# Designing a Minibinder against a Pseudomonas HEAT-Repeat Protein

The binder covers a mostly helical surface with two kinds of ground: a greasy patch near the target's start, flanked by acidic side chains, and a more polar, strongly acidic region near its end. The target is a HEAT repeat-containing protein from Pseudomonas, possibly one domain of it. HEAT repeats are pairs of helices that stack into an elongated scaffold.

Every structure and every outcome below was computed; nothing was measured in a laboratory.

Target sequence: MDILHISDKSLTELEQLFACNIEDDDFYDVMAFNIERSKPGYWLEHINSLDPMRQRAATFGLGLSKAPRKQLTQALMALAESQNERIASQAVDSLRRLNVRRAKALVKRLMQHTSTYVRGAAIRFMAFALESEAIPVIAPCLHDSDPIVRQNAIDELSELGGDQVIALIPP

Starting binder, 84 residues: MKFIEMVLAEAEEAIKEGNKEDALERLKQLLDKVSSFPESEARRKAKELIRLVEEGDPEALEKLEEAREVAEREYREYKAFYGQ

Backbone model:
């Protein structure tokens, strides 16, 4: 399917494509974005009727929505508490994209989540929301048991504090 | 990579049309998407593109192609690392 012409499709056509069973998460990201762009607030109304895979994509779409911020914030903060780790992780990234600073306390708690996906997203959020003040909050994540979480911490600290902070990190 | 391909294509078209506002919106979406990659070069390239478009620098189109290549490489590594 030629993705470069997707912006020309009607909402009905996008809905039909979104319903197709394609084993490609990135395809669903494109459909969810274009549906929400076509009708802001679409996912606020429809996300709860979706299967978990499509719920994750709709959560991605909410992060790029022009719907009212209060409603987006409420929905995304609830989705960040999902028992599905991929939905929760996506919601934290979407809160970051919308610059939802009031989610700081929630996301700081999620830095202790059992899921590596959720902890990684929380690190990215805190780096964005706290800027240089994130350094002491993220630095403990350099000792996370998971190498992916440690790598996320290294990358965010490099962007925030420069090479001097990174040089103190054990290999 | 379909989302990244879409936003880069839309950004390229917006740059060619002189639509700075649309170009910047798409490049910020690119930046947000690649910021979840474990590598940081795509992030830096996206930031450079945003600056070039803000400045009206004609080099933006050439640098857009460089950013696509880096983002594609990091996306493949991301899928291999996380999404097995």
């Amino acid at each position: 399917m030629d993705i470069l012409h997707i912006s020309d499709k009607s909402l009905t056509e996008l809905e039909q494509l979104f319903a197709c069973n394609i084993e490609d998460d990135d395809f669903y990201d494109v459909m969810a974005f274009n549906i929400e762009r076509s009708k802001p607030g679409y996912w606020l109304e429809h996300i709860n009727s979706l299967d978990p895979m499509r719920q994750r994509a709709a959560t991605f779409g909410l992060g790029l929505s022009k719907a009212p911020r209060k409603q987006l914030t409420q929905a995304l903060m609830a989705l960040a508490e999902s028992q599905n780790e991929r939905i929760a992780s996506q919601a934290v990234d979407s809160l970051r994209r919308l610059n939802v600073r009031r989610a700081k306390a929630l996301v700081k708690r999620l830095m202790q989540h059992t899921s590596t996906y959720v902890r990684g997203a929380a690190i990215r959020f805190m780096a964005f929301a706290l800027e240089s003040e994130a350094i002491p909050v993220i630095a403990p994540c350099l000792h996370d048991s998971d190498p992916i979480v440690r790598q996320n911490a290294i990358d965010e600290l490099s962007e925030l504090g420069g090479d001097q902070v990174i040089a103190l990190i054990p290999p | 990579m379909k989302f990244i391909e879409m936003v880069l294509a839309e950004a390229e078209e917006a740059i060619k049309e002189g639509n700075k506002e649309d170009a910047l919106e798409r490049l910020k979406q690119l930046l947000d998407k690649v910021s979840s990659f474990p590598e940081s070069e795509a992030r830096r390239k996206a930031k450079e593109l945003i600056r070039l478009v803000e400045e009206g620098d004609p080099e933006a189109l050439e640098k857009l192609e460089e950013a696509r290549e880096v983002a594609e490489r990091e996306y493949r590594e991301y899928k291999a690392f996380y999404g097995q």

On the target, I3, I6, F27, V30, F33 and F60 supply the greasy patch, with D24, D26 and D29 close by. D155, E156 and E159 make up the distant acidic region, while R37, R96 and R97 add positive charge. The binder's helix 1 lay over the greasy patch, helix 2 beside it, and helices 3 and 4 nearer the target's end. The starting design was the first template.

## 1. K2E/A9M

Both replacements fell in the binder's helix 1. K2 rested on the target's I3 and F27, formed a salt bridge with D24, and made a backbone hydrogen bond to D26. A9 was only in slight contact with L4. The double mutant is predicted to be strongly harmful, so the template stayed. The model gave no trustworthy placement for it, leaving no new contacts to read. A likely contributor is E2's negative charge, which would face D24 and D26, though A9M was not tested apart from it.

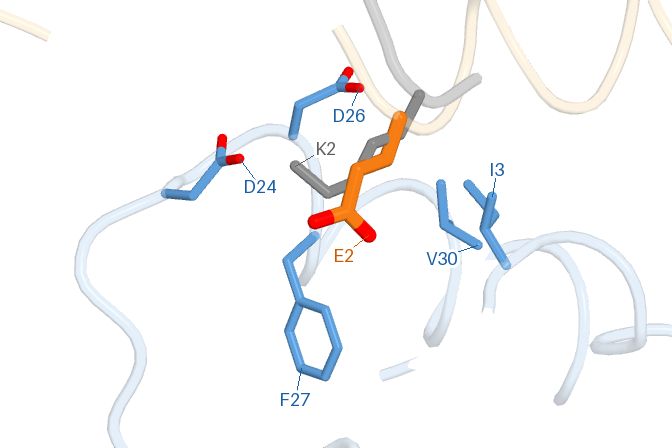
Close-up of K2E, with the old side chain in gray, the new one in orange and the target's I3, D24, D26, F27 and V30 in blue. Throughout, dashed lines are the polar contacts of just the one model drawn; the text goes by what most predictions agree on, which may be fewer bonds.

## 2. E10Q/E39L

E10, in helix 1, formed a salt bridge with the target's R37. E39, in the loop after helix 2, only just reached D155. Together the replacements are predicted to be helpful, and both were carried forward in a new template. Q10 made slight contact with I6 and S7, and L39 with Q151 and D155. Elsewhere, the binder's K33 now lay against F60, P38 against N152, and S36 made a backbone hydrogen bond to R124; salt bridges from D32 to R96 and K47 to E159 were lost. Removing a negative charge beside D155 may have helped, but the pair cannot be separated.

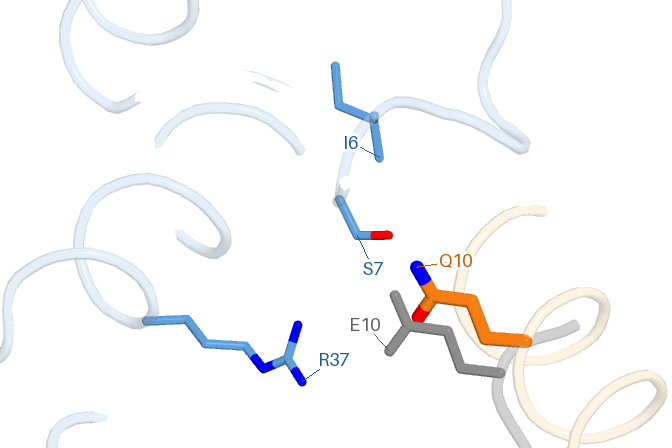
Close-up of E10Q with the target's I6, S7 and R37.

## 3. E25M

E25, in helix 2, was in slight contact with the target's R37. Replacing it with methionine is predicted to be strongly harmful, and the template was kept. No reliable pose emerged for the mutant. Methionine removes a negative charge near a positive one, but so slight a contact does not explain so large a fall.

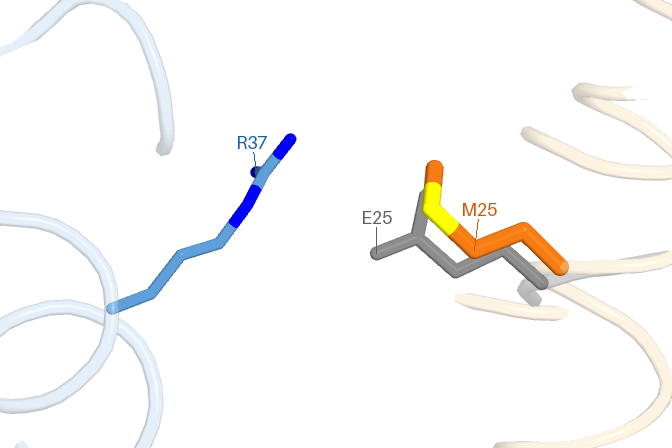
Close-up of E25M with the target's R37.

## 4. M6L

M6, in helix 1, sat against I3, I6 and F33 in the target's greasy patch. The replacement exchanged one hydrophobic side chain for another of similar size. It is predicted to be strongly harmful, and the template did not change. The mutant's placement was too uncertain to show what L6 touched. Polarity cannot be the cause; the difference in shape between a straight and a branched side chain may be.

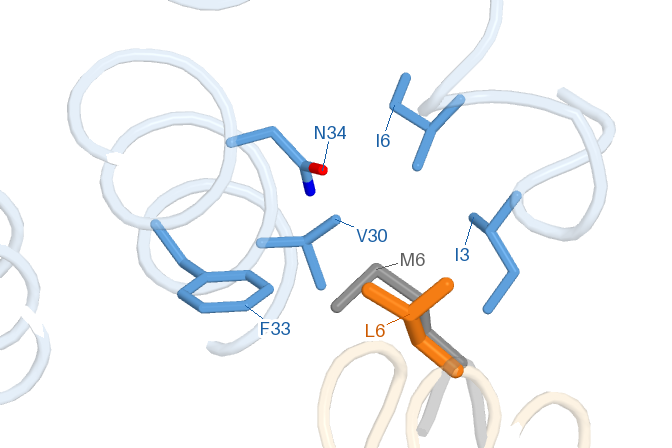
Close-up of M6L with the target's I3, I6, V30, F33 and N34.

## 5. A9L/K79L

A9 touched the target's L4 from helix 1, while K79, in helix 4, formed a salt bridge with D25. The double mutant is predicted to be strongly harmful, so neither replacement was kept. L9 still rested on L4, but L79 held no steady contact with the target. The binder's K47 regained its salt bridge with E159, while S40 lost hydrogen bonds to D155 and E159. Loss of the charge pair at D25 is a plausible cause, since leucine cannot replace it, but A9L may have contributed.

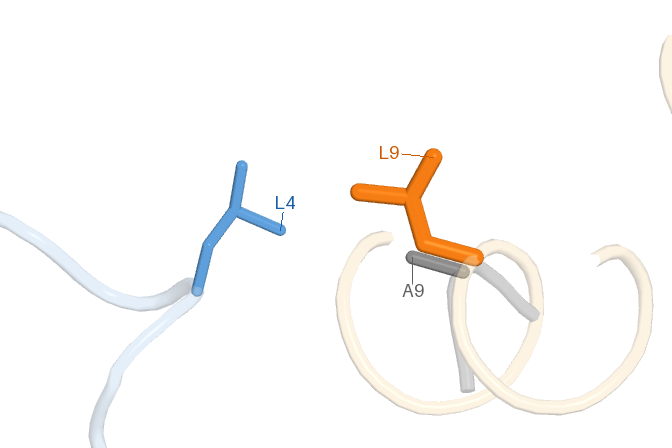
Close-up of A9L with the target's L4.

## 6. F3N/A9V

F3, in helix 1, was buried among the target's V30, F33, F60 and L64; A9 again touched L4. This mutant is predicted to be strongly harmful, and the template stood. It had no dependable pose. Asparagine is small and polar, a poor substitute for an aromatic ring in greasy surroundings, which probably mattered, although A9V changed at the same time.

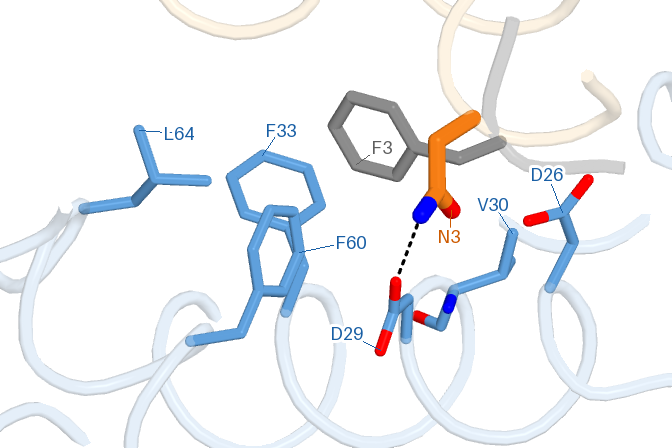
Close-up of F3N with the target's D26, D29, V30, F33, F60 and L64.

## 7. F3H/R44E

F3 held the same greasy contacts. R44, in helix 3, lay along the target's E159 and formed a salt bridge with it. The pair of replacements is predicted to be strongly harmful, and the template was retained. Again the model could not place the mutant with confidence. Histidine is more polar than phenylalanine, and E44 would set negative charge against negative charge; either could have done the damage.

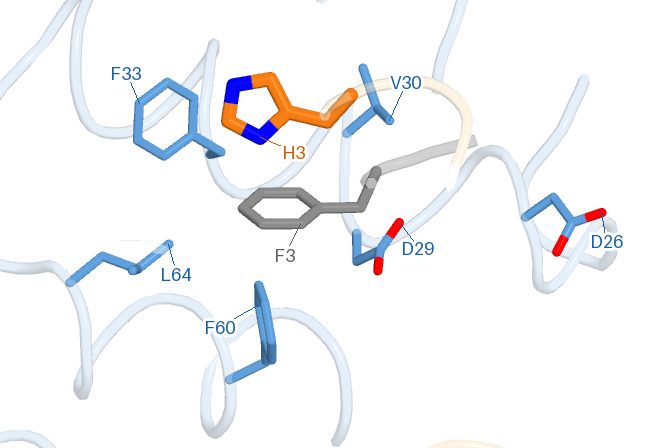
Close-up of F3H with the target's D26, D29, V30, F33, F60 and L64.

## 8. M1R/R43T

The binder's M1 made a backbone hydrogen bond to the target's D26, and R43, in helix 3, formed a salt bridge with E156. The double mutant is predicted to be strongly harmful, leaving the template as it was. Its contacts could not be read from an uncertain pose. Threonine carries no charge to pair with E156, a likely part of the loss, but the share due to M1R is unknown.

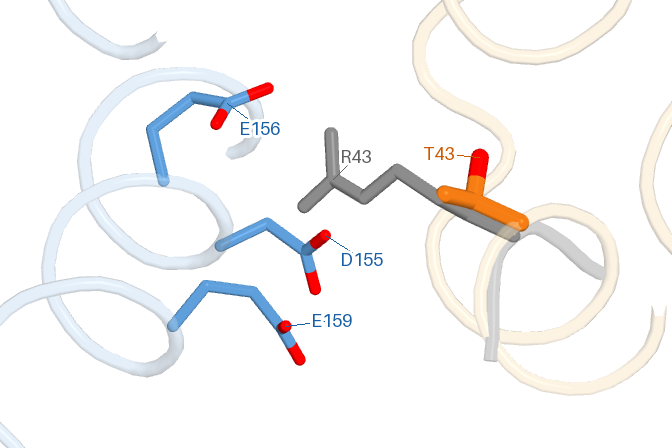
Close-up of R43T, laid onto the earlier design's pose, with the target's D155, E156 and E159.

## 9. P38G/L39F

These neighbors lie in the loop between helices 2 and 3. P38 rested on the target's N152, and L39 lightly met Q151 and D155. Replacing both is predicted to be harmful, so the template was unchanged. G38 made only slight contact with Q151 and N152, and F39 made no lasting contact. D32 regained its salt bridge with R96, but S40 exchanged its bonds to D155 and E159 for one to Q151. Glycine has no side chain to cover the surface, which may explain part of the loss.

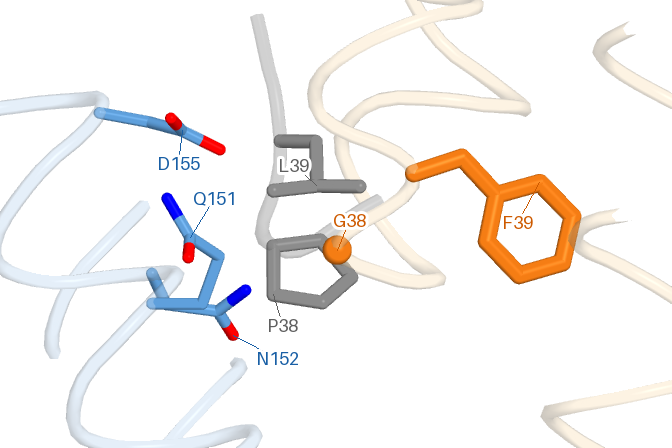
Close-up of P38G and L39F with the target's Q151, N152 and D155.

## 10. M1P/Y82D

M1 contributed its backbone hydrogen bond to the target's D26. Y82, in helix 4, lay against Y117 and I148 and made a backbone hydrogen bond to Y117. The mutant is predicted to be strongly harmful, and the template remained. P1 kept only a slight contact with D26. D82 gained a salt bridge with R86 and stayed beside Y117, but lost I148. A small charged side chain is a poor partner for isoleucine, though M1P may share the blame.

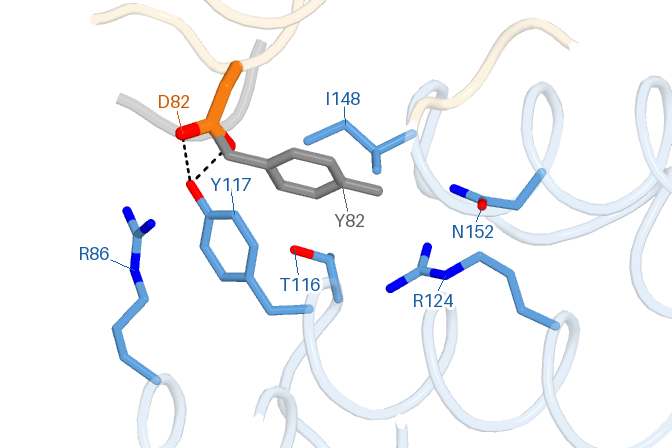
Close-up of Y82D with the target's R86, T116, Y117, R124, I148 and N152.

## 11. K33R

K33, in helix 2, formed salt bridges with the target's D26 and D29 and rested on F60. Its replacement is predicted to be helpful, and R33 joined the template. R33 kept both salt bridges but gave up F60; F3 also lost L64, and S40 its hydrogen bonds to D155. The gain therefore did not come from a greater number of contacts. Arginine's broader charged group may simply suit two neighboring acids better.

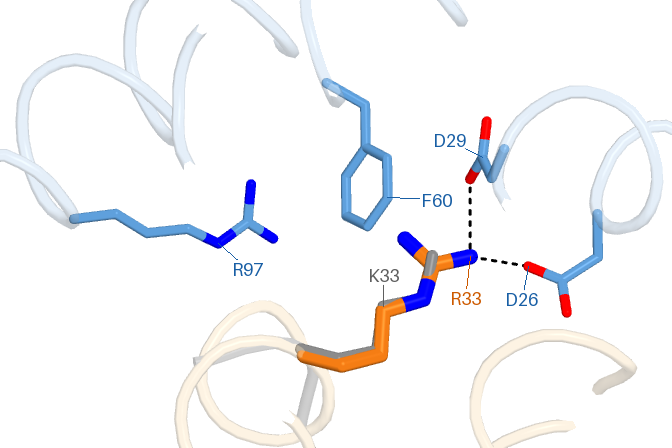
Close-up of K33R with the target's D26, D29, F60 and R97.

## 12. R44H

R44, in helix 3, paired with the target's E159 through a salt bridge and lay along it. The histidine mutant is predicted to be harmful, and the template was kept. H44 still touched E159 and made a hydrogen bond to it, but the salt bridge was gone. Histidine is mostly uncharged at neutral pH, so weaker charge pairing is the likely reason.

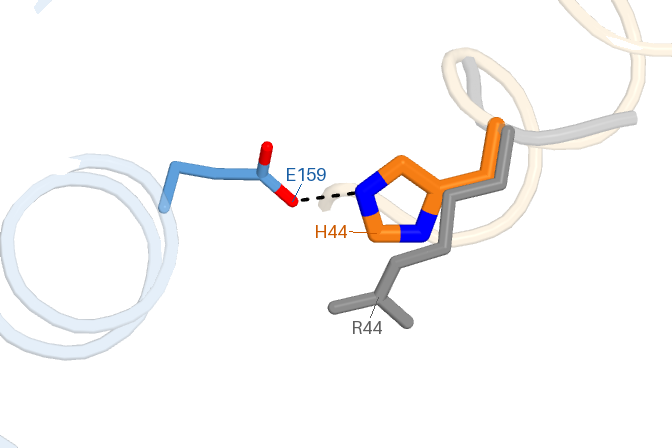
Close-up of R44H with the target's E159.

## 13. F3W

In the current template, F3 lay against the target's D26 and V30. This replacement kept an aromatic side chain but made it larger. It is predicted to be strongly harmful, so F3 stayed. No pose for the mutant could be trusted. Tryptophan may be too bulky for the space that phenylalanine fills.

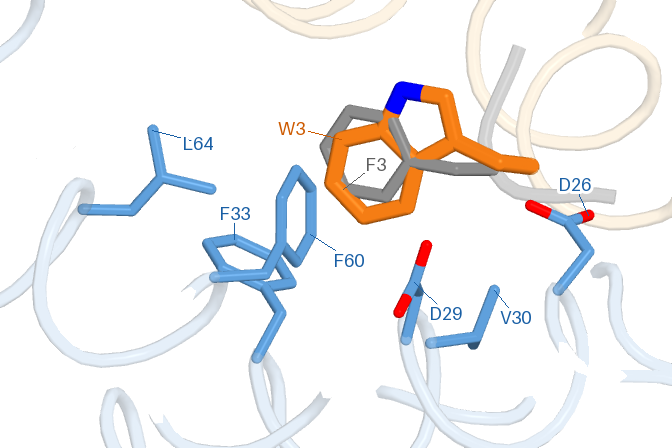
Close-up of F3W with the target's D26, D29, V30, F33, F60 and L64.

## 14. M1K/P38Q

M1 held its backbone hydrogen bond to the target's D26, and P38 lightly met I148 and N152. The double mutant is predicted to be strongly harmful, and the template was not altered. K1 kept the backbone bond, and Q38 rested on Q151 and N152. The binder shifted on the surface: D32 gained a salt bridge with R96, while R44 lost its own with E159. These contacts do not clearly explain so large a drop.

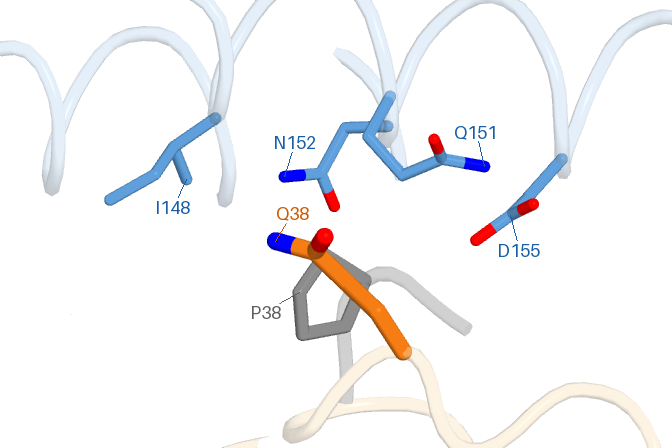
Close-up of P38Q with the target's I148, Q151, N152 and D155.

## 15. K2L

K2, at the start of helix 1, lay against the target's D24 and F27. Replacing it with leucine is predicted to be helpful, and L2 entered the template. The pose shifted, and L2 settled among the target's M1, I3, D26, F27 and V30, with a backbone hydrogen bond to D26. D32 gained a salt bridge with R96, although R44 lost its own with E159. A hydrophobic side chain probably suits this greasy patch better than a charged one.

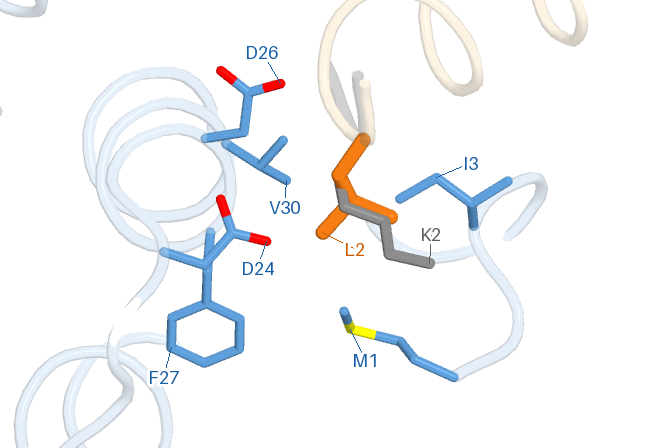
Close-up of K2L with the target's M1, I3, D24, D26, F27 and V30.

## The final design

The best design carried K2L, E10Q, K33R and E39L, and is predicted to be far better than the starting one.

Final binder: MLFIEMVLAQAEEAIKEGNKEDALERLKQLLDRVSSFPLSEARRKAKELIRLVEEGDPEALEKLEEAREVAEREYREYKAFYGQ

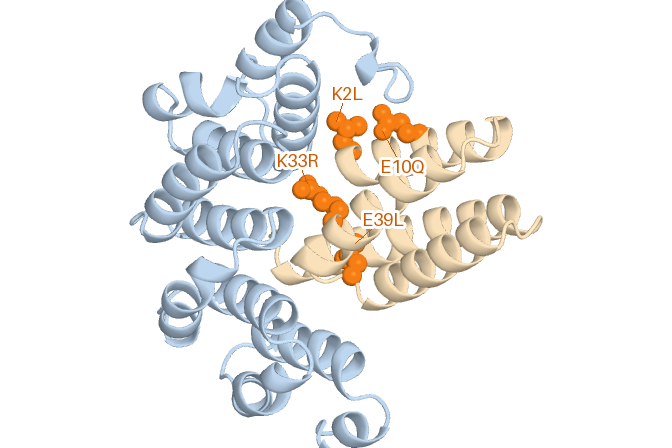
The whole final complex, with the target in pale blue, the binder in pale orange and the side chains that differ from the start as orange spheres.

## What this target wants from a binder

The predictions favor a hydrophobic helix 1 over the target's greasy patch. Position 2 favored leucine over lysine, and glutamate fared badly there in a paired test. Position 3 wants phenylalanine: tryptophan failed alone, and asparagine and histidine failed in company. Position 6 favored methionine over leucine.

Around that patch, positive charge should meet the target's acids. Arginine was favored over lysine at position 33, facing D26 and D29. At position 44, arginine was favored over histidine near E159, and glutamate did poorly in a pair. R43 by E156 and K79 by D25 also look worth keeping, though both were tested only alongside other changes.

Some lessons are less certain. Y82 and P38 seem better left alone, as do M1 and A9, but every replacement at these four positions came with another. E10Q and E39L helped as a pair, so neither can be credited separately. E25 should stay, for reasons the contacts do not reveal.

The main things to avoid are negative charge facing the target's acids, polar or oversized side chains at position 3, and the assumption that a similar residue, or a longer list of contacts, will give a better design.